# Nanobody replacements against a DUF333 domain protein

A phenylalanine, the very last residue of the target chain, is the most distinctive feature of this site. The target is a DUF333 domain-containing protein from Micrococcales, possibly a single domain of it, and the binder is a 113-residue nanobody. All structures and effects here are model predictions, untested by experiment.

Target sequence: MGRIRRMVGVGLLAGASLGLAACSEPAAPPAASDPATSAADMAEAATYCEQKGGEVQQRQPAWRTNLAEEDWVPLGDPVAVCRFQTLDDEADSRIYVDLVTISSDEPTLAALAYLSRAEIPDDPPGNPASALCSSLGGTTSFGPSADGGGLTSADDPDDPVVAPCTFADGSFIDEWGIAYYGEGTVRGIDLSGVFSFDRSTLPEVF

Starting nanobody: DVQLVESGGGLVQPGGSLRLSCAASESFSFIQAYAWYRQGPGEQRELVAVILNDGGTIYADSVKGRFTISRDNAKNMVYLLMSNLRPEDTAVYYCNRLFMEPWGQGTQVTVSS

Co-folded model of the target and the binder:
């Protein structure tokens, strides 16, 4: 009934926009984000991970992982990752990536960091992969470095703790996966053929 | 190589707005992605906003809805429009090609009442 094509009153002129902005329901405020975190979106991402030969894992972020497991300090909620293991290779290597990043049709900062093939900085302070992550504007620390930290899994005996490089858009990827790729070595699988977004409109470096 | 020079920083009150500029010293490739970063006192440099060559943008969660990155290829300029500024936005702001070195001197933004 009140399809608001006409303004009542003088809003007639304003209602020329009418109906629309003022006489239609106010547009919902744009979500500050379009989260790809609904259960349906995560199920689709999990399916994509498996279709690309990966294994979906839930991992608990934790601090103090250099200590006995009973002393680990959980940090926040579990996160979903896609794990890829080497195909057709005697080398036993793996790469872990944020589940949403692998399946997103829009690039995340983690995906772009991987595709950049950035090199480890000269004379890196401490861990070279962490230094690369920091140079890209990412974060690898979960607390004081001596205590350790990362994404933990009781069900992955190969990598019970994985150190991510985490970016400001919330995306993350295995810090050593990025570091080796910049050195010309593929860990797990080459993610450049796996990311879902269209690279043809991006700069050539990606 | 292209040198990028940041400008437009200053002192501003909370809730205020400011526009930062990033000027290329030579012609630059329109196929490049550009980014703004910031570094607060005692903090690591963090990525704030990215503009891709196709006009796509990526923002840090802490600035979404408040900051807008844009580019003007005819003028070899990249901009960061900052709105509703907060004290935690206080930092030296740097412009660069995404994931590239070296860094310029940056431009200081201070948000204080």

Nanobody numbering is sequential along the chain. Each mutant is made from, and compared with, the best design so far, called the template. The first template is the starting nanobody, which has no reliable modelled placement on the target.

## 1. Ala33Ile and Asn53Gln

Carrying Ala33Ile and Asn53Gln, the binder is predicted to bind far better than the template. A defined complex now emerges. Ile33 in CDR1 rests against target Pro203 and Phe206, while Gln53 in CDR2 lies against target Thr201 and Leu202 and hydrogen-bonds to Thr201, including its backbone. Both side chains are longer than before and plausibly reach the target's tail more easily, though their contributions cannot be separated. This mutant becomes the template.

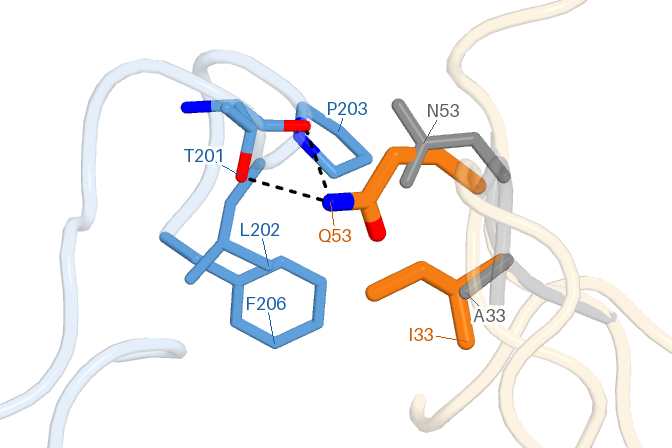
Asn53Gln and Ala33Ile near target Thr201, Leu202, Pro203 and Phe206, with the old binder overlaid on the new pose; close-ups show old side chains in gray, new ones in orange and target residues in blue. Here and below, any dashes link polar atoms that lie close in one sampled model; the text goes by what most predictions agree on, which may be fewer bonds.

## 2. Phe30Ser and Gln53Ile

If Phe30Ser and Gln53Ile are made, binding is predicted to be poorer. Position 30 in CDR1 makes no lasting contact with either side chain. Ile53 lies against target Leu202 and Pro203 but gives up the glutamine's hydrogen bonds to Thr201. Losing a polar group here may be the cost, although Phe30 could matter to the loop's shape. The template stays.

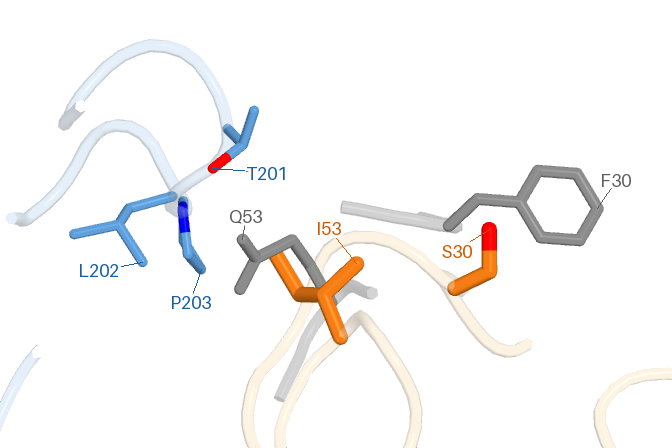
Gln53Ile and Phe30Ser, shown with target Thr201, Leu202 and Pro203.

## 3. Gly56Ser and Phe99Pro

The mutant with Gly56Ser and Phe99Pro is classed as strongly affinity-reducing in the prediction, and no dependable pose remains. In the template, Gly56 in CDR2 has no stable contact, whereas Phe99 in CDR3 nestles among target Leu112, Ala113, Ser116, Leu136, Phe167 and Phe206. Proline cannot fill this largely hydrophobic pocket and also constrains the backbone, making it the likelier cause. Neither replacement is kept.

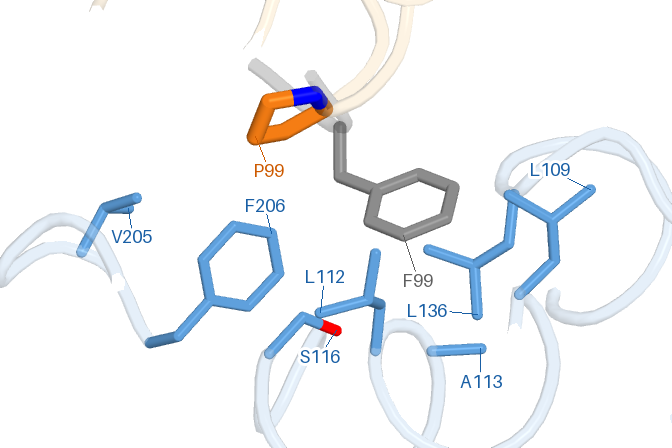
Phe99Pro amid target Leu109, Leu112, Ala113, Ser116, Leu136, Val205 and Phe206.

## 4. Gly56His and Met100Lys

Gly56His with Met100Lys is annotated as probably a better binder, by prediction. His56 reaches target Glu106 and Pro107, where glycine offered nothing. In CDR3, Met100 only grazed target Val205, but Lys100 lies along Phe206 and hydrogen-bonds to its backbone. An amine plausibly suits the chain's acidic end.

Elsewhere, binder Leu52, Ala60 and Asp61 gain contacts with target Leu202, Ala168 and Asp169, respectively, and binder Asp54 is no longer close to the like-charged Glu106. Gln53 loses its packing on Thr201, and Phe99 its contact with Phe167. Both replacements enter the template.

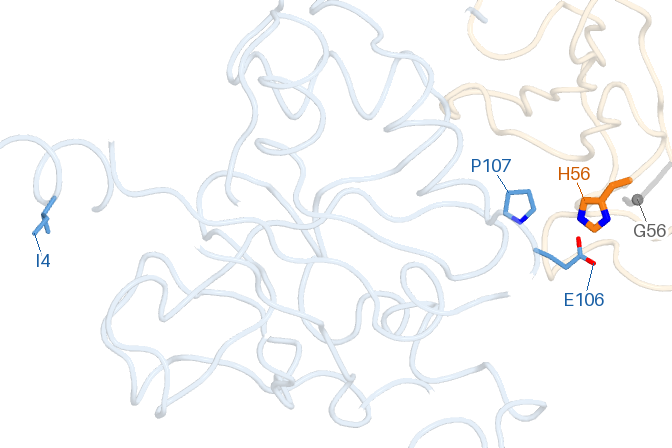
Gly56His, shown with target Ile4, Glu106 and Pro107.

## 5. Ser29Leu, His56Glu and Glu101Gly

With Ser29Leu, His56Glu and Glu101Gly, the binder is much impaired in predicted binding. Positions 29 in CDR1 and 101 in CDR3 stay clear of the target. Glu56 loses the histidine's contacts with target Glu106 and Pro107, perhaps through repulsion between the two glutamates. Phe99 regains target Phe167, but the Leu52 and Asp61 contacts and the Lys100 hydrogen bond disappear. The template is retained.

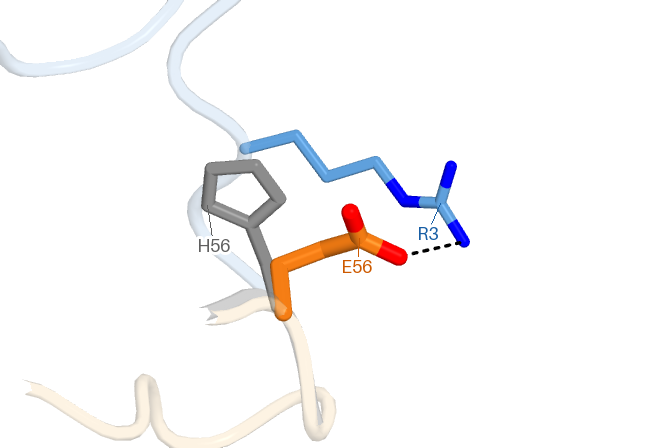
His56Glu with target Arg3, the old binder overlaid on the new pose.

## 6. Gln32Asn, Ile33Pro and His56Lys

If Gln32Asn, Ile33Pro and His56Lys are introduced, modelled binding is far poorer. In CDR1, Gln32 brushed target Val205 and Phe206, and Asn32 brushes only Val205. Pro33 still meets Pro203 and Phe206, though it may distort the loop. Lys56 merely skims target Glu106, so an opposite charge does not appear to substitute for the histidine ring. The Leu52 contact and Lys100 hydrogen bond are lost too, and the mutant is dropped.

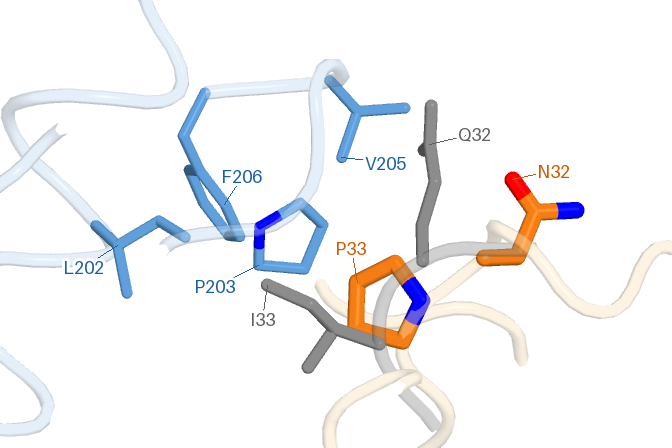
Ile33Pro and Gln32Asn beside target Leu202, Pro203, Val205 and Phe206.

## 7. Leu52Arg and Phe99Leu

For Leu52Arg with Phe99Leu, the predicted classification is strongly affinity-reducing. The binder no longer settles into a clear position. Arginine puts a charge where Leu52 in CDR2 met the nonpolar target Leu202, and leucine offers a smaller, nonaromatic side chain to the pocket Phe99 occupied. Either could be responsible. The template is unchanged.

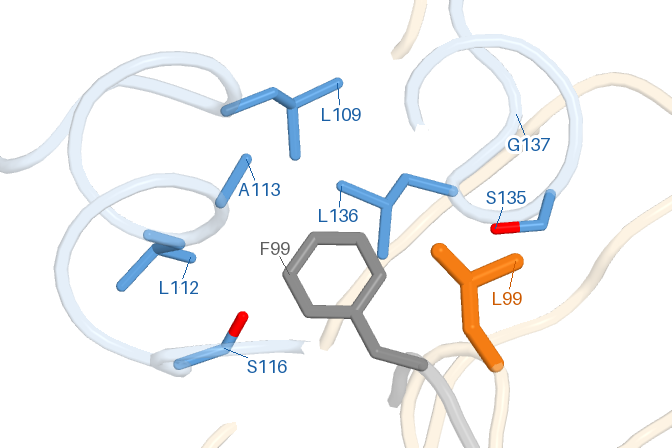
Phe99Leu overlaid on the earlier pose, with target Leu109, Leu112, Ala113, Ser116, Ser135, Leu136 and Gly137.

## 8. Gln32Met and Ile58Trp

The prediction marks Gln32Met with Ile58Trp as probably a much worse binder, with no trustworthy placement. Gln32 was only at the fringe of the interface, but Ile58 in CDR2 sat against target Leu109 and Asp169. Tryptophan may be too bulky for that space. Neither replacement is carried forward.

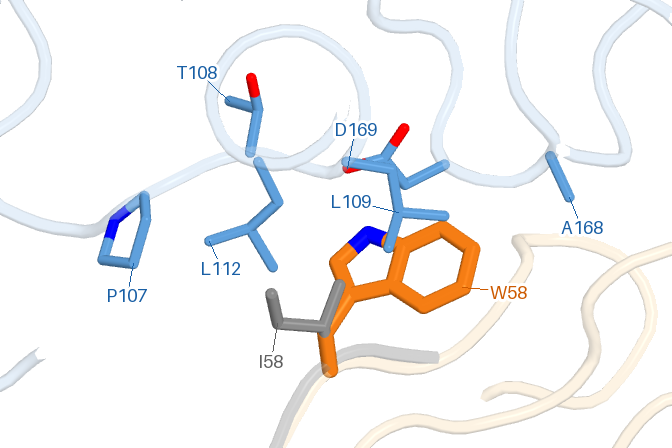
Ile58Trp overlaid on the earlier pose, with target Pro107, Thr108, Leu109, Leu112, Ala168 and Asp169.

## 9. Ile33Ala, Asp54Gly and Tyr59Leu

Carrying Ile33Ala, Asp54Gly and Tyr59Leu, the binder is expected to bind less well than the template. Ala33 just reaches target Pro203 and loses Phe206, consistent with a need for more nonpolar bulk there. In CDR2, Gly54 gives up a faint contact with target Thr201, and Leu59 grazes Asp169 as tyrosine did. The Leu52 contact and Lys100 hydrogen bond also go. The template stands.

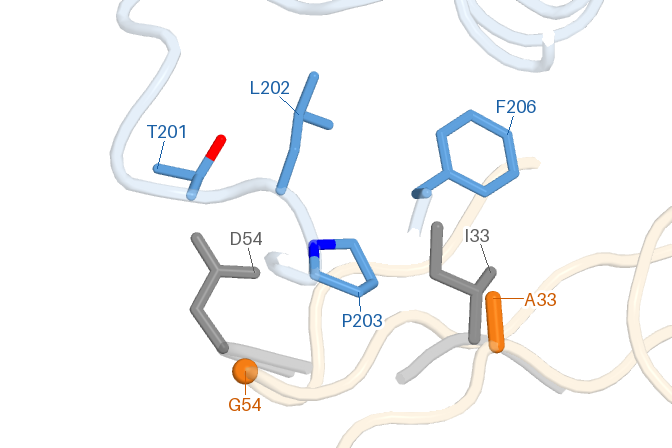
Ile33Ala and Asp54Gly near target Thr201, Leu202, Pro203 and Phe206.

## 10. Gln53Thr, Tyr59Arg and Phe99Val

If Gln53Thr, Tyr59Arg and Phe99Val are made, binding is predicted to be much poorer, and the pose becomes uncertain. In this template Gln53 only brushes target Thr201 and Pro203, and Tyr59 only brushes Asp169. Phe99 has far more to lose, and valine is probably too short to span the pocket between target Leu112, Leu136 and Phe206. The mutant is set aside.

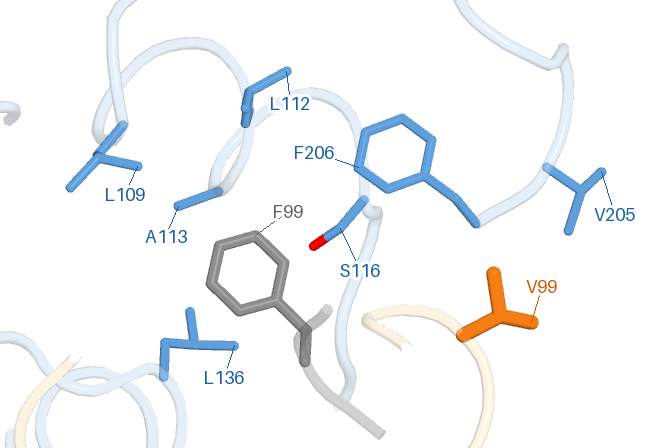
Phe99Val overlaid on the earlier pose, with target Leu109, Leu112, Ala113, Ser116, Leu136, Val205 and Phe206.

## 11. Val50Leu, Asp54Tyr and Lys100Arg

The mutant combining Val50Leu, Asp54Tyr and Lys100Arg is classed as sharply lowering predicted affinity. No convincing complex forms. Previously, Val50 in CDR2 rested on target Leu109, Asp54 skimmed Thr201, and Lys100 held Phe206. All three side chains grow, so crowding is plausible, but no single one can be blamed. The template carries on.

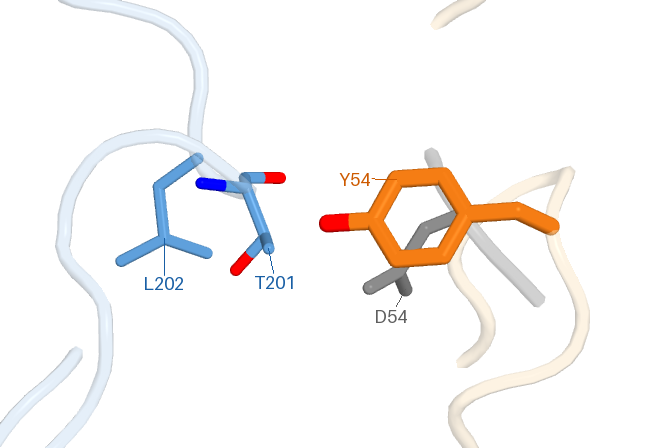
Asp54Tyr overlaid on the earlier pose, with target Thr201 and Leu202.

## 12. Val50Tyr and Gln53Gly

Val50Tyr with Gln53Gly is annotated as a far worse binder in the model, again without a settled pose. Tyrosine puts a large ring where valine fitted against target Leu109, while glycine removes a side chain that lightly met Thr201 and Pro203. Both enlargements at position 50 accompany loss of the pose, suggesting limited room. Neither replacement is adopted.

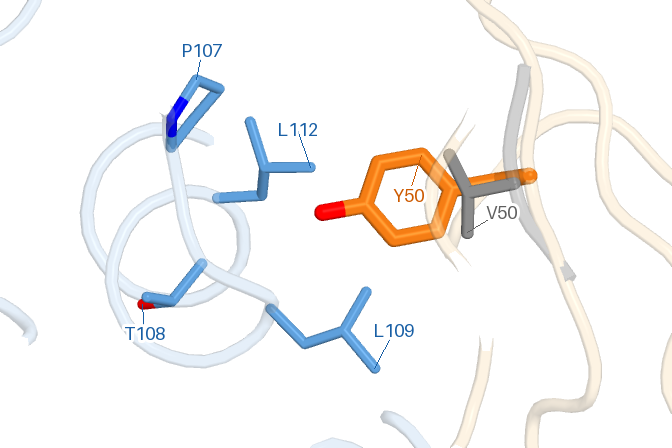
Val50Tyr overlaid on the earlier pose, with target Pro107, Thr108, Leu109 and Leu112.

## 13. Ile31Ser, Tyr34Met and Gln53Thr

Carrying Ile31Ser, Tyr34Met and Gln53Thr, the binder is improved in predicted binding. In CDR1, Ser31 gains a light touch on target Pro203 that isoleucine lacked, and position 34 remains out of contact. Thr53 sits properly against Pro203, which glutamine only brushed.

A compact side chain that stays polar may suit this spot, though the gain belongs to the trio. Thr53 also appears in mutant 10, which points to its companions there as the problem. This mutant becomes the template.

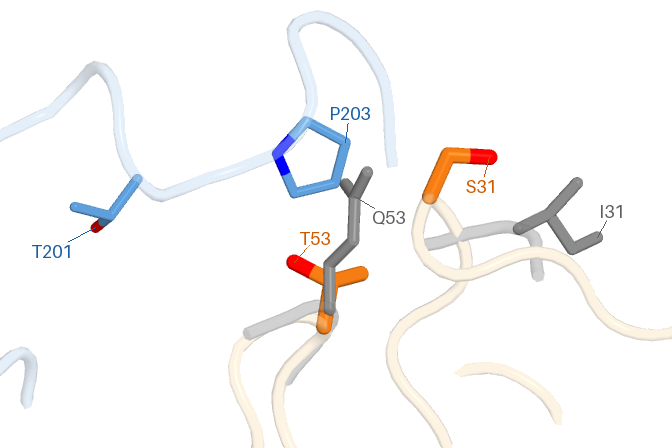
Gln53Thr and Ile31Ser beside target Thr201 and Pro203.

## 14. Leu52Val and Phe99Leu

If Leu52Val and Phe99Leu are made, predicted binding is far poorer, with no reliable pose. Valine shortens the side chain that reached target Leu202, and leucine again removes the ring from the pocket. Hydrophobic character alone seems insufficient, although Phe99Leu is paired with a change at position 52 both times it appears. The template is kept.

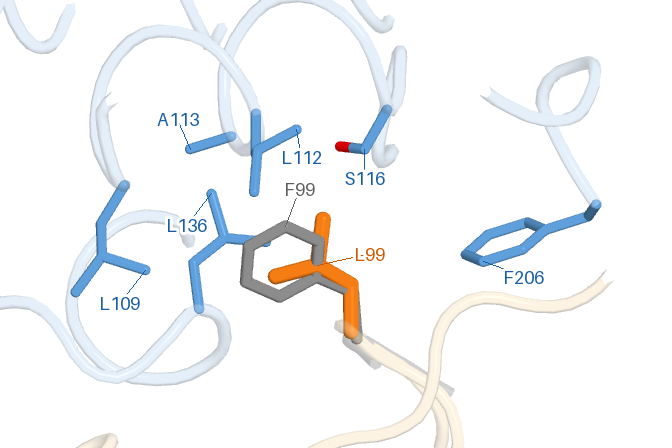
Phe99Leu amid target Leu109, Leu112, Ala113, Ser116, Leu136 and Phe206.

## 15. Ser31Leu, Ile58Phe and Lys100Tyr

For Ser31Leu, Ile58Phe and Lys100Tyr together, the computed classification is strongly affinity-reducing. Leu31 grazes target Thr201 as well as Pro203, and Phe58 keeps Leu109 and Asp169. Lys100, only lightly touching Phe206 in this template, gives way to a tyrosine that brushes Val205.

The binder shifts, perhaps to accommodate the added bulk. Thr53 gains a hydrogen bond to the Thr201 backbone, but His56 leaves target Glu106, and Ala60 and Asp61 lose their contact and backbone hydrogen bond, respectively, with Ala168. The template stays.

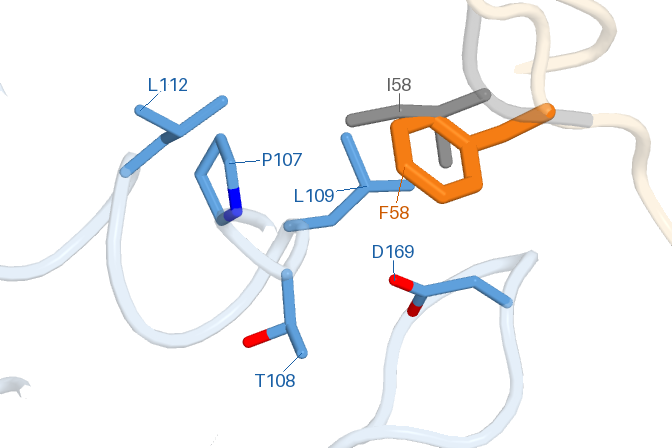
Ile58Phe with target Pro107, Thr108, Leu109, Leu112 and Asp169.

## 16. Ser31Phe and Ile58Arg

The prediction labels Ser31Phe with Ile58Arg as probably a much worse binder, and its placement is unresolved. Phenylalanine adds bulk where serine skimmed target Pro203. Arg58 might in principle pair with target Asp169, but it replaces a compact nonpolar contact with Leu109 by a long, charged side chain. Neither replacement is kept.

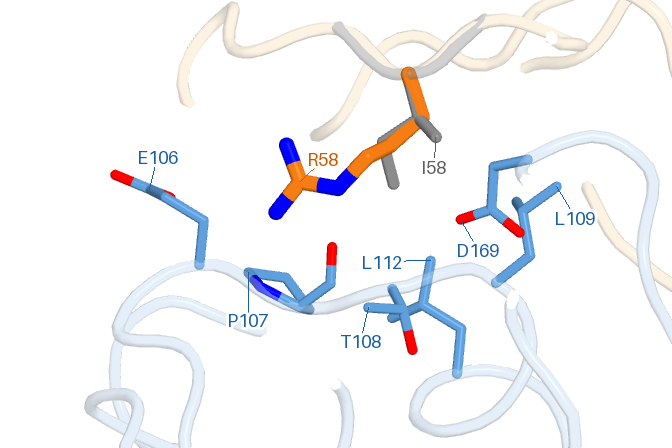
Ile58Arg overlaid on the earlier pose, with target Glu106, Pro107, Thr108, Leu109, Leu112 and Asp169.

## The final design and what the target wants

Mutant 13 is the best overall, with a confidently modelled interface and far better predicted binding than the start. It carries Ile31Ser, Ala33Ile, Tyr34Met, Asn53Thr, Gly56His and Met100Lys.

Final sequence: DVQLVESGGGLVQPGGSLRLSCAASESFSFSQIMAWYRQGPGEQRELVAVILTDGHTIYADSVKGRFTISRDNAKNMVYLLMSNLRPEDTAVYYCNRLFKEPWGQGTQVTVSS

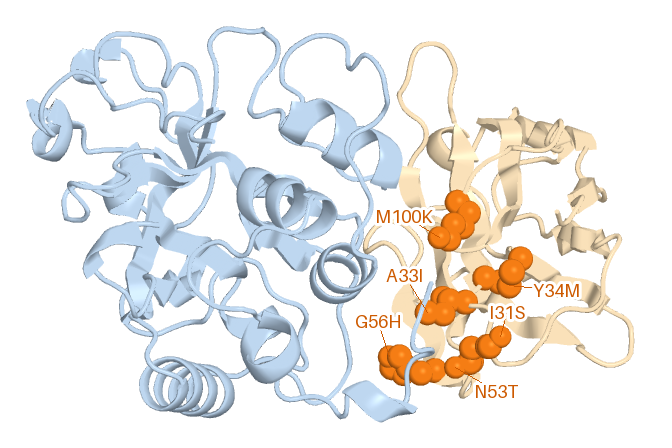
The whole final complex, with the target pale blue, the binder pale orange and side chains that differ from the start as orange spheres.

The predictions favor a hydrophobic core built on binder Phe99, which sits among target Leu112, Ala113, Ser116, Leu136 and Phe206, with binder Leu98 also on Leu112. Target Leu109 is best met by modest aliphatic side chains, the binder's Leu47, Val50 and Ile58. Along the target's tail, the favored binder residues are Ile33 against Pro203 and Phe206, Leu52 against Leu202, and Thr53 against Pro203, with a small Ser31 nearby.

At the edges, the models favor binder His56 against target Glu106, and framework Ala60 and Asp61 against target Ala168 and Asp169, including a backbone hydrogen bond. Lys100 is retained, though its final contact is slight.

Since replacements always come in groups, the cautions are inferences. The predictions argue against removing the ring at binder position 99, enlarging 31, 50 or 58, shortening or charging 52, placing alanine or proline at 33, and exchanging His56 for glutamate or lysine.